User: The target is a toxin, or possibly one domain of it, and the binder is a nanobody.

Target sequence: MVVNGWTLFAHPLLLDQLGRATAAVEKAKAADPEGYRGTAQAKLLAMLVTLIFETIPADPTRPDYRQGGTLGSARKHWFRAKFGNGRFRLFFRYDSRSKVIIFAWVNDQSTLRTYGAKTDAYRVFKGMLDAGNPPDDWQTLLAAASDRAATERLDQAKPLDHPPSGAE

Starting nanobody: DVQLQESGGGLVQAGGSLRLSCAASGSNVKNIVVGWWRQAPGKEREFVARIINDYVIRLADSVKGRFTISIDSAENTLALQMNRLKPEDTAVYYCFAKTDYDYWGQGTQVTVSS

Computed backbone of the complex, before any changes:
């Protein structure tokens, strides 16, 4: 998947979260086709999808994505985008030389159900990195995210009203 | 630590072909970002091509349809097949690899005469 010249990948952790969030919205749509777009889960999924496929690829180098030393001084290579009135953080890495973005995790890992835990998001993600999942090193992270199955799962998460930007 | 050694540069007439090779040690080229950059005299180094996980390819617009990038996993090498070469392709070509760090080869000269 290429958007604005950036090749997009997602770690299986985030792909699982997207899959669960999508399934929850599809269930809500089946129950109320006319009203489901107003649900919290539908609004949050729409925000997350917009970040992944539009906002972050427009410029992942924006200074407002820097988390500084909050994950520890050795982890300034991790960035995050805040959304949902500052309740949620989408964590990612990028490399400008290769034009690659890897999306890793959002602080509601089981279906975006934990609201208001923004301080806990950094503590949780730091603990996940300490445990090695997602891996902190670029090579291991990229290997997991660039697998053909992972790439296909990310392509399927893009809304149909967004044309593929990098068919090459 | 990754070490990169380019080969295959030389002099060729416009319309001709060359194949560049980059031998890597210290990491498996299939598991990292590998690619080619070039620098013409008086210009900044510019992107040519890169490949990720043996199939995720990006090419500069100026070389699309003429250049092909590939990996030989058995030899742990990266290749750039350059066809229909133009005088504008004249440059030093650098092999590049990214792990947690960026690695560069020493470069190989490609000269395309008109």
């Amino acid at each position: 998947m290429v958007v604005n010249g950036w090749t997009l990948f997602a770690h299986p952790l985030l792909l699982d979260q997207l899959g669960r969030a999508t399934a929850a919205v599809e269930k809500a749509k089946a129950a109320d086709p006319e009203g489901y777009r107003g649900t919290a889960q539908a609004k949050l999924l729409a925000m997350l999808v917009t970040l992944i496929f539009e906002t972050i690829p427009a410029d992942p180098t924006r200074p407002d994505y820097r988390q500084g030393g909050t994950l520890g001084s050795a982890r300034k290579h991790w960035f995050r985008a805040k959304f949902g009135n500052g309740r949620f953080r989408l964590f990612f890495r990028y490399d400008s030389r290769s034009k690659v973005i890897i999306f890793a995790w959002v602080n509601d890992q089981s279906t975006l159900r934990t609201y208001g835990a923004k301080t806990d998001a950094y503590r949780v993600f730091k603990g996940m990195l300490d445990a090695g999942n997602p891996p902190d090193d670029w090579q291991t992270l990229l290997a997991a995210a660039s697998d053909r199955a992972a790439t296909e799962r990310l392509d399927q998460a893009k809304p149909l009203d967004h044309p593929p930007s990098g068919a090459e | 630590d990754v070490q990169l050694q380019e080969s295959g540069g030389g002099l060729v007439q416009a319309g001709g072909s060359l194949r560049l090779s980059c031998a890597a040690s210290g990491s498996n080229v299939k598991n990292i970002v590998v690619g080619w950059w070039r620098q013409a005299p008086g210009k900044e180094r510019e992107f040519v091509a890169r490949i990720i996980n043996d199939y995720v390819i990006r090419l500069a617009d100026s070389v699309k349809g003429r250049f092909t990038i590939s990996i030989d996993s058995a030899e742990n090498t990266l290749a750039l097949q350059m066809n229909r070469l133009k005088p504008e392709d004249t440059a030093v070509y650098y092999c590049f690899a990214k792990t947690d760090y960026d690695y560069w080869g020493q470069g190989t000269q490609v000269t395309v005469s008109s």

Where do they meet?

Model: The site spans the target's strand residues Thr7 and Phe9, a loop carrying Arg97 and Ser98, and a mostly helical stretch from Trp138 to Thr151. Numbering is sequential along each chain, with no antibody scheme. However plausible, all structures and binding effects here are predictions, not measurements. Each trial starts from the template, the best design so far.

User: Does the binder attach better after I57P and R58K in CDR2?

Model: No, it is predicted to attach far less well. Binder position 57 has no lasting contact either way, and Lys58 rests against target Lys99 as arginine does. Binder Asn53 loses a hydrogen bond to target Ser146, so the rigid proline may distort CDR2.

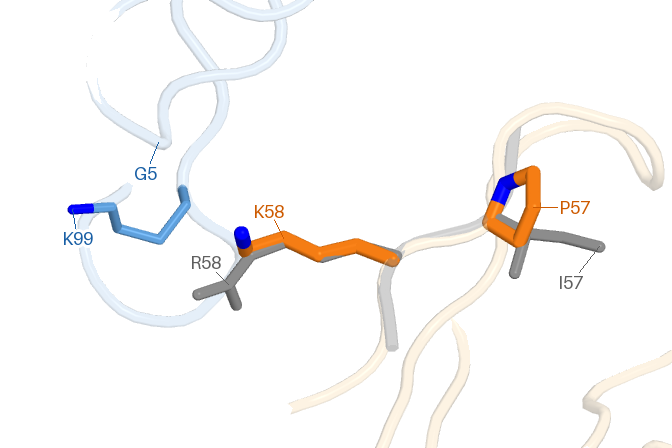
R58K and I57P near target Gly5 and Lys99, with old side chains gray, new ones orange and target residues blue. Each close-up shows one of several predicted models, with close polar atoms joined by dashes; the description keeps to bonds found in a majority of the models.

User: Does the CDR2 variant with N53R and Y55F bind more tightly than the template?

Model: No, about as tightly in the prediction, so the template stays. Arg53 keeps a hydrogen bond to target Ser146 and reaches Ala143 and Asp147. Phe55 still lies against target Arg148 but, lacking the hydroxyl, loses hydrogen bonds to Ser146 and Thr151. Gains and losses may cancel.

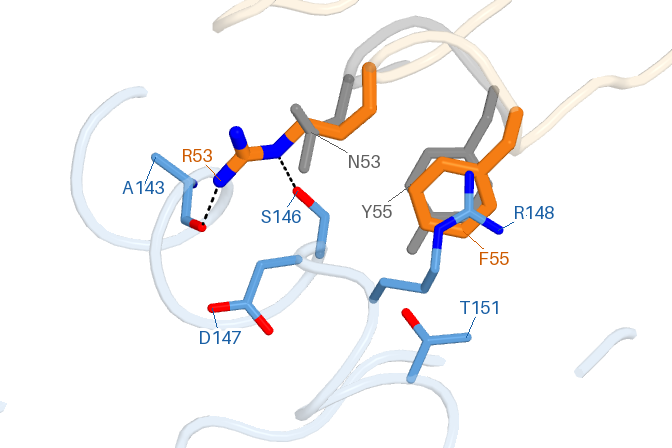
N53R and Y55F with target Ala143, Ser146, Arg148 and Thr151.

User: True or false: R50K in CDR2 with D100E in CDR3 would cost some binding.

Model: True, the predicted loss is large. Lys50 keeps hydrogen bonds to target Thr7 and Ser98, though binder Arg58 leaves target Lys99. The longer Glu100 brings its negative charge close to target Asp137, so repulsion may contribute.

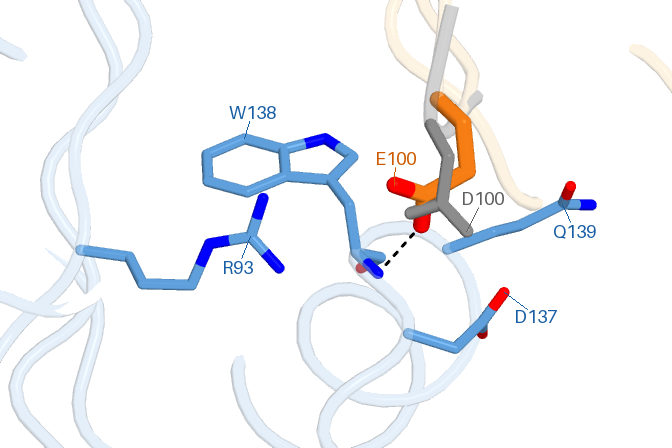
D100E with target Arg93, Asp137 and Trp138.

User: Is attachment better after N31F in CDR1 and V56A in CDR2?

Model: No, it is computed to be weaker. Either residue at binder position 31 only grazes target Gln139, although the neighboring CDR1 backbone gains hydrogen bonds to it. Ala56 scarcely reaches target Phe9, which valine sits against, and that lost hydrophobic packing probably hurts.

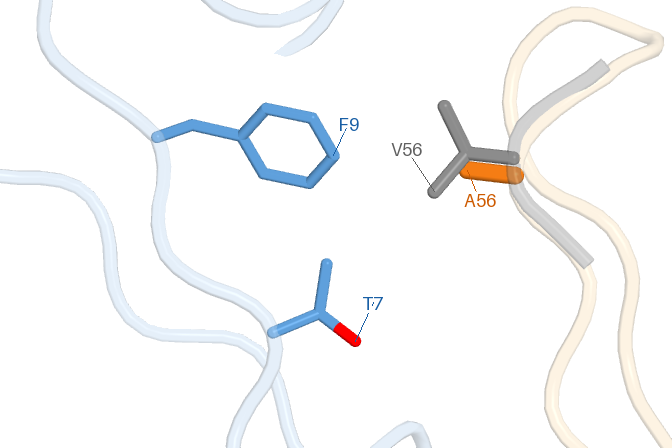
V56A with target Thr7 and Phe9.

User: Do T99E and D102W in CDR3 make binding tighter?

Model: No, predicted binding is far looser, and no reliable pose emerges. In the template, binder Thr99 skims target Trp138 and Gln139, while binder Asp102 forms a salt bridge with target Arg97. Tryptophan cannot replace that charge pairing, though either change could be responsible.

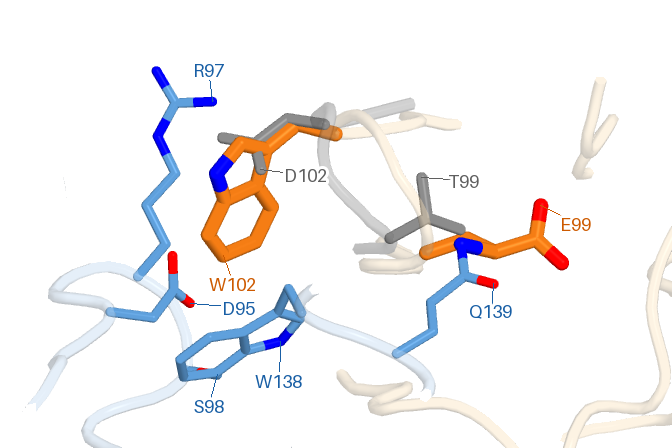
T99E and D102W with target Arg97, Trp138 and Gln139.

User: True or false: R58W with K98H, a CDR3 change, would weaken binding.

Model: True, modelled binding falls sharply, leaving the pose uncertain. The template's Arg58 contacts target Lys99, and its Lys98 contacts target Asp95 and Trp138. Shorter, mostly neutral histidine may suit that acidic neighbor poorly.

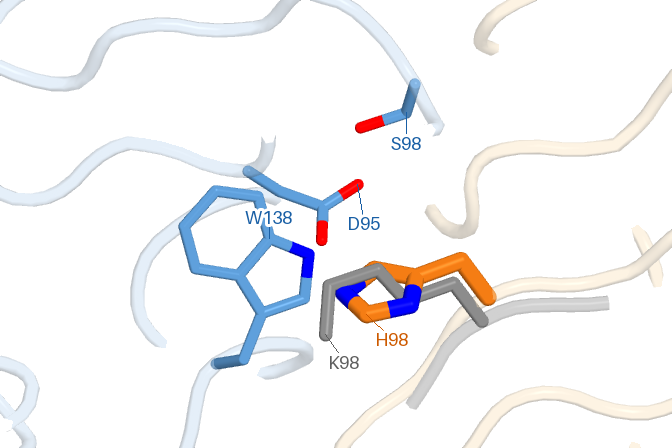
K98H with target Asp95, Ser98 and Trp138.

User: Does the binder attach better with I32S in CDR1 and L59A in CDR2?

Model: No, it is expected to attach about as before, and neither change is kept. Ser32 trades isoleucine's packing against target Gln139 for a hydrogen bond, apparently a fair exchange. Binder position 59 has no steady partner in either form.

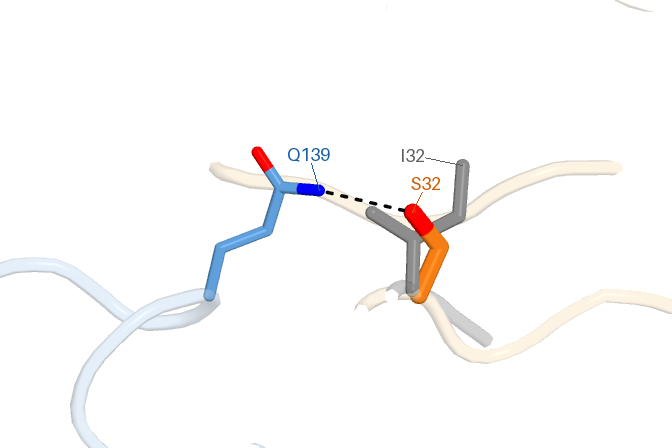
I32S with target Gln139.

User: Does the variant with V56I and K98Y bind more tightly?

Model: No, less tightly, by prediction. Ile56 keeps target Phe9 and adds Ser146, but Tyr98 abandons target Asp95 and Trp138 for Arg97, which binder Trp37 stops touching. Losing the positive charge near target Asp95 may outweigh the added packing.

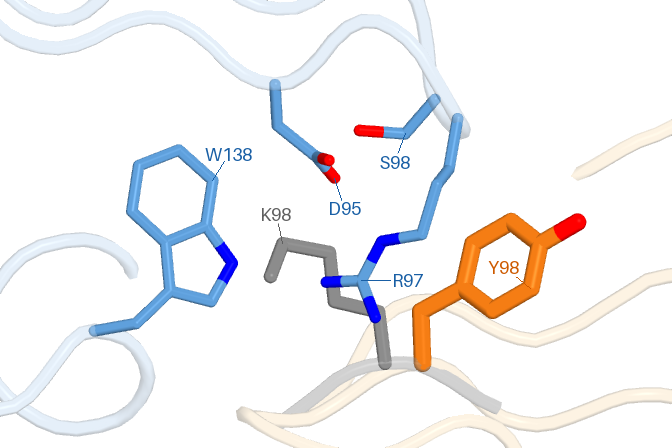
K98Y with target Asp95, Arg97 and Trp138.

User: True or false: R58Y with K98N would cost binding.

Model: True, much of the predicted binding goes, and the binder cannot be placed with confidence. Asparagine lacks lysine's reach and charge toward target Asp95, though tyrosine replacing arginine beside target Lys99 may also matter.

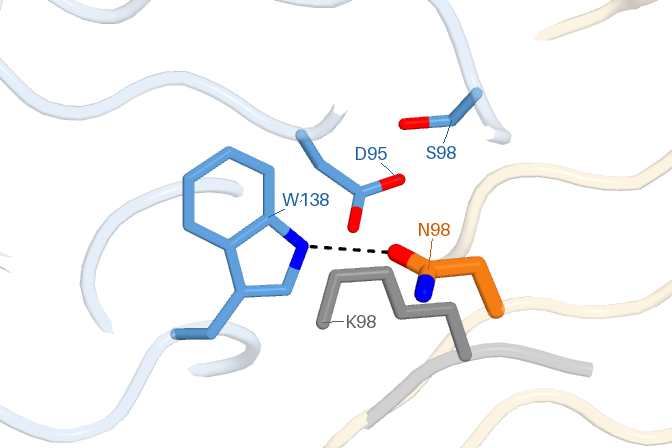
K98N with target Asp95, Ser98 and Trp138.

User: Do N31F and N53G improve attachment?

Model: No, modelled attachment weakens. Phe31 again hardly meets target Gln139, while the nearby backbone bonds to it. Gly53 gives up asparagine's packing and hydrogen bonds with target Ser146, the likelier source of the loss.

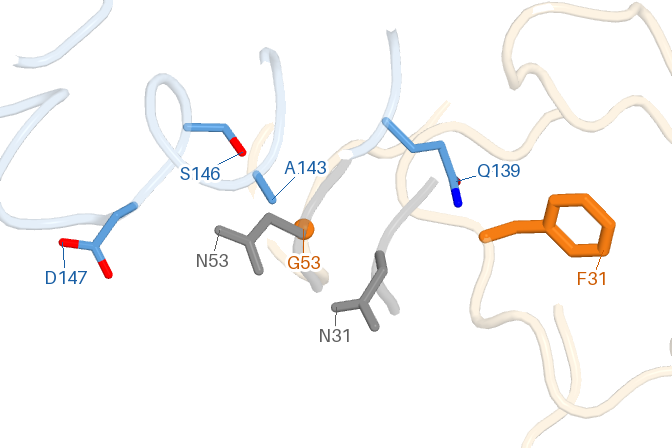
N31F and N53G with target Gln139, Ala143 and Ser146.

User: Is binding tighter with Y55N and K98R?

Model: No, it is predicted to be far weaker, with no dependable pose. Asn55 lacks the ring that lies against target Arg148. Arg98 keeps lysine's charge, but its broader tip may fit poorly by target Asp95 and Trp138. This trial cannot separate the two.

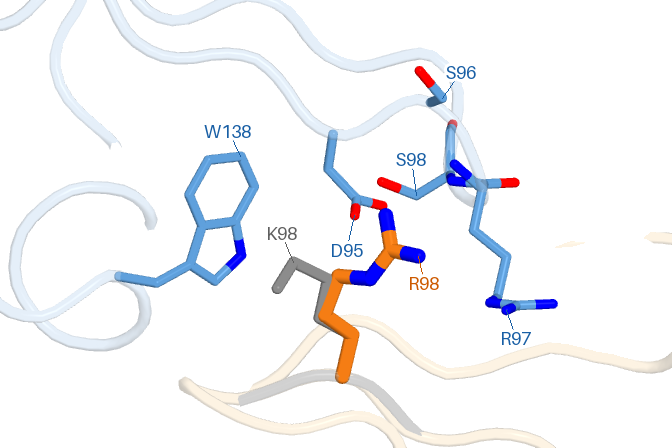
K98R, laid onto the earlier design's pose, with target Asp95, Arg97 and Trp138.

User: True or false: I32V with R50Y would reduce binding.

Model: True, computed binding drops. Val32 still touches target Gln139, and Tyr50 preserves arginine's hydrogen bonds to target Thr7 and Ser98. Elsewhere some contacts appear and others vanish, so the contacts offer no clear explanation.

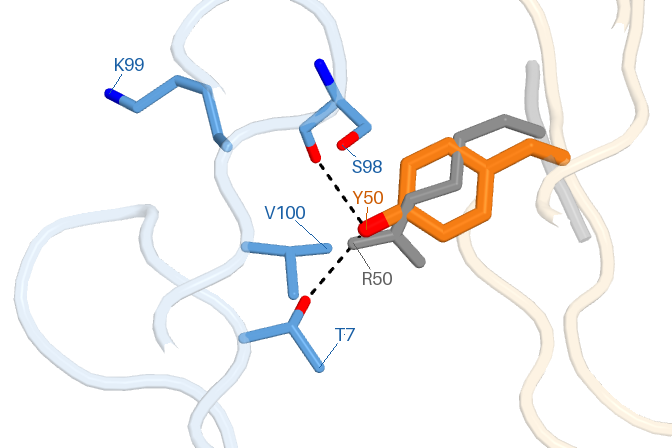
R50Y with target Thr7, Ser98 and Lys99.

User: Does the binder attach better after R50T and D100L?

Model: No, far less well in the prediction, which settles on no trustworthy pose. Threonine is probably too short to bridge target Thr7 and Ser98. Leucine's side chain also cannot accept a hydrogen bond from target Trp138's backbone, as aspartate can.

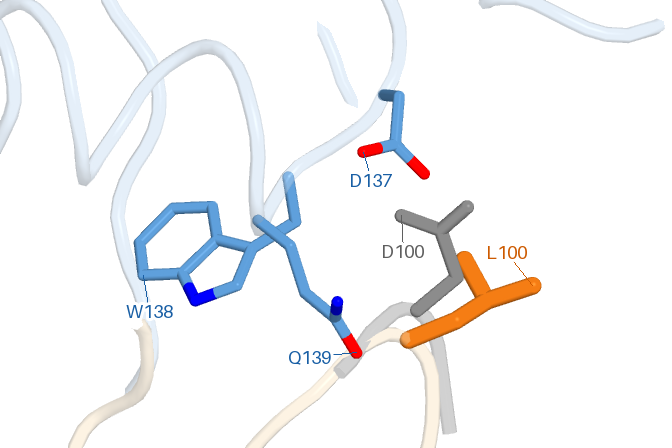
D100L with target Asp137, Trp138 and Gln139.

User: Does combining I32S with I52F in CDR2 tighten binding?

Model: No, expected binding is much weaker and the pose is unresolved. Since I32S is tolerated in its other pairing, suspicion falls on I52F. Binder Ile52 nestles against target Phe9 and Leu142, where an aromatic ring may be too bulky.

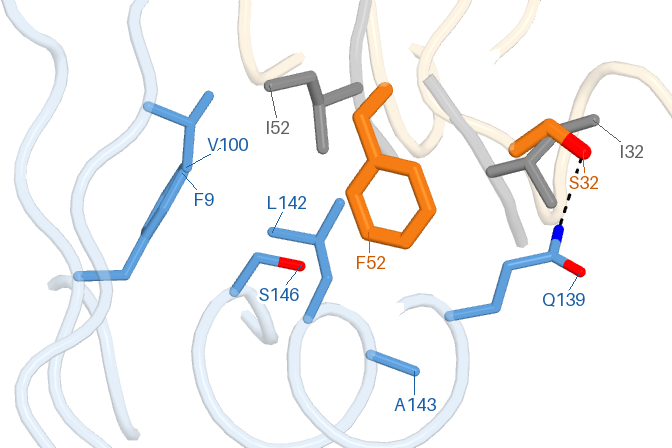
I32S and I52F with target Phe9, Gln139 and Leu142.

User: True or false: S27N and N31F in CDR1 would cost binding.

Model: False; the binder is predicted to gain binding, and this becomes the template. Asn27 loses serine's hydrogen bond to target Gln139, which Phe31 only brushes. However, the backbones of binder Lys30 and Ile32 now bond to that glutamine, and Ile32 reaches target Leu142. These gains accompany every N31F trial, suggesting that phenylalanine reshapes the loop, with its earlier partner changes masking the benefit.

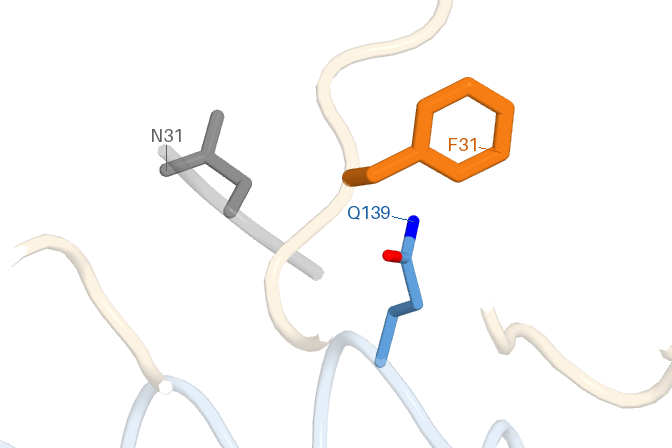
N31F with target Gln139, the old binder laid onto the new pose.

User: Is attachment better after R58L in CDR2 and F96W in CDR3?

Model: Yes, predicted attachment improves, and both changes join the template. Leu58 still meets target Lys99, without placing a positive charge beside it. Trp96 keeps phenylalanine's contact with target Arg97 and extends to Ser98. Either could help, even as binder Lys98 and Asp100 lose contacts with target Trp138.

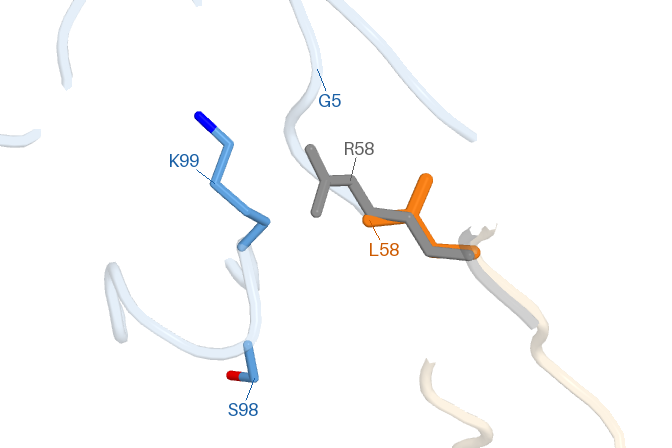
R58L with target Gly5, Ser98 and Lys99.

User: Does the variant with R50S and Y55H bind more tightly than this template?

Model: No, it is modelled to bind less tightly, so the template stays. Short Ser50 loses the hydrogen bonds to target Thr7 and Ser98. His55 keeps target Ser146 and Arg148 but merely touches Thr151, to which tyrosine hydrogen-bonds. Both losses may count.

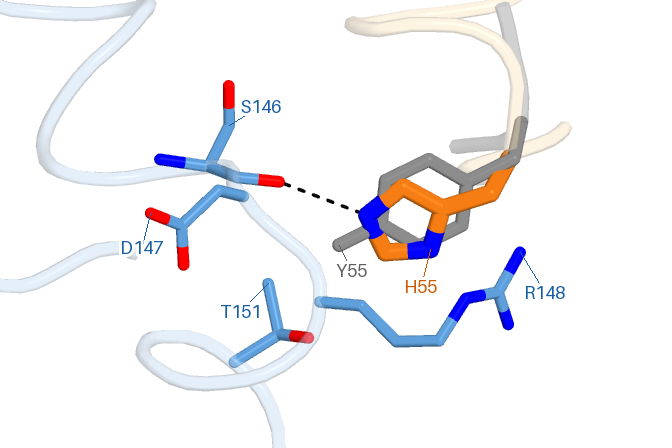
Y55H with target Ser146, Arg148 and Thr151.

User: Which design comes out best?

Model: The one carrying S27N, N31F, R58L and F96W. It is predicted to bind far better than the start, with a confidently modelled interface.

Final sequence: DVQLQESGGGLVQAGGSLRLSCAASGNNVKFIVVGWWRQAPGKEREFVARIINDYVILLADSVKGRFTISIDSAENTLALQMNRLKPEDTAVYYCWAKTDYDYWGQGTQVTVSS

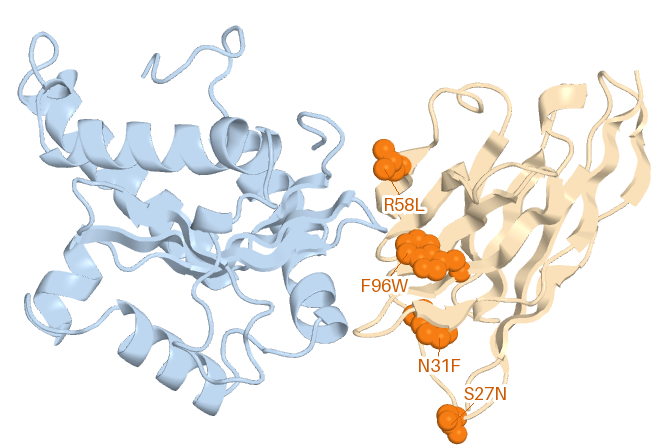
The whole final complex, target pale blue and binder pale orange, with side chains that differ from the start as orange spheres.

User: What does this target want from a binder?

Model: The predictions favor surrounding target Arg97 with the binder's aromatic Trp37, Trp96 and Trp104 and acidic Asp102. In the final design, binder Lys98 and Asp100 also form salt bridges with target Asp95 and Arg93, respectively.

In CDR2, they favor long, hydrogen-bonding Arg50 for target Thr7 and Ser98, and aliphatic Ile52 and Val56 for target Phe9. Binder position 53 suits a polar side chain reaching target Ser146, position 55 a ring against target Arg148, and position 58 apparently leucine beside target Lys99. CDR1 does best with its backbone bonded to target Gln139.

They argue against shrinking binder positions 50, 53 or 56, enlarging 52, putting proline at 57, or replacing Lys98, Asp100 or Asp102. Because the changes come in pairs, each single-position preference remains an inference.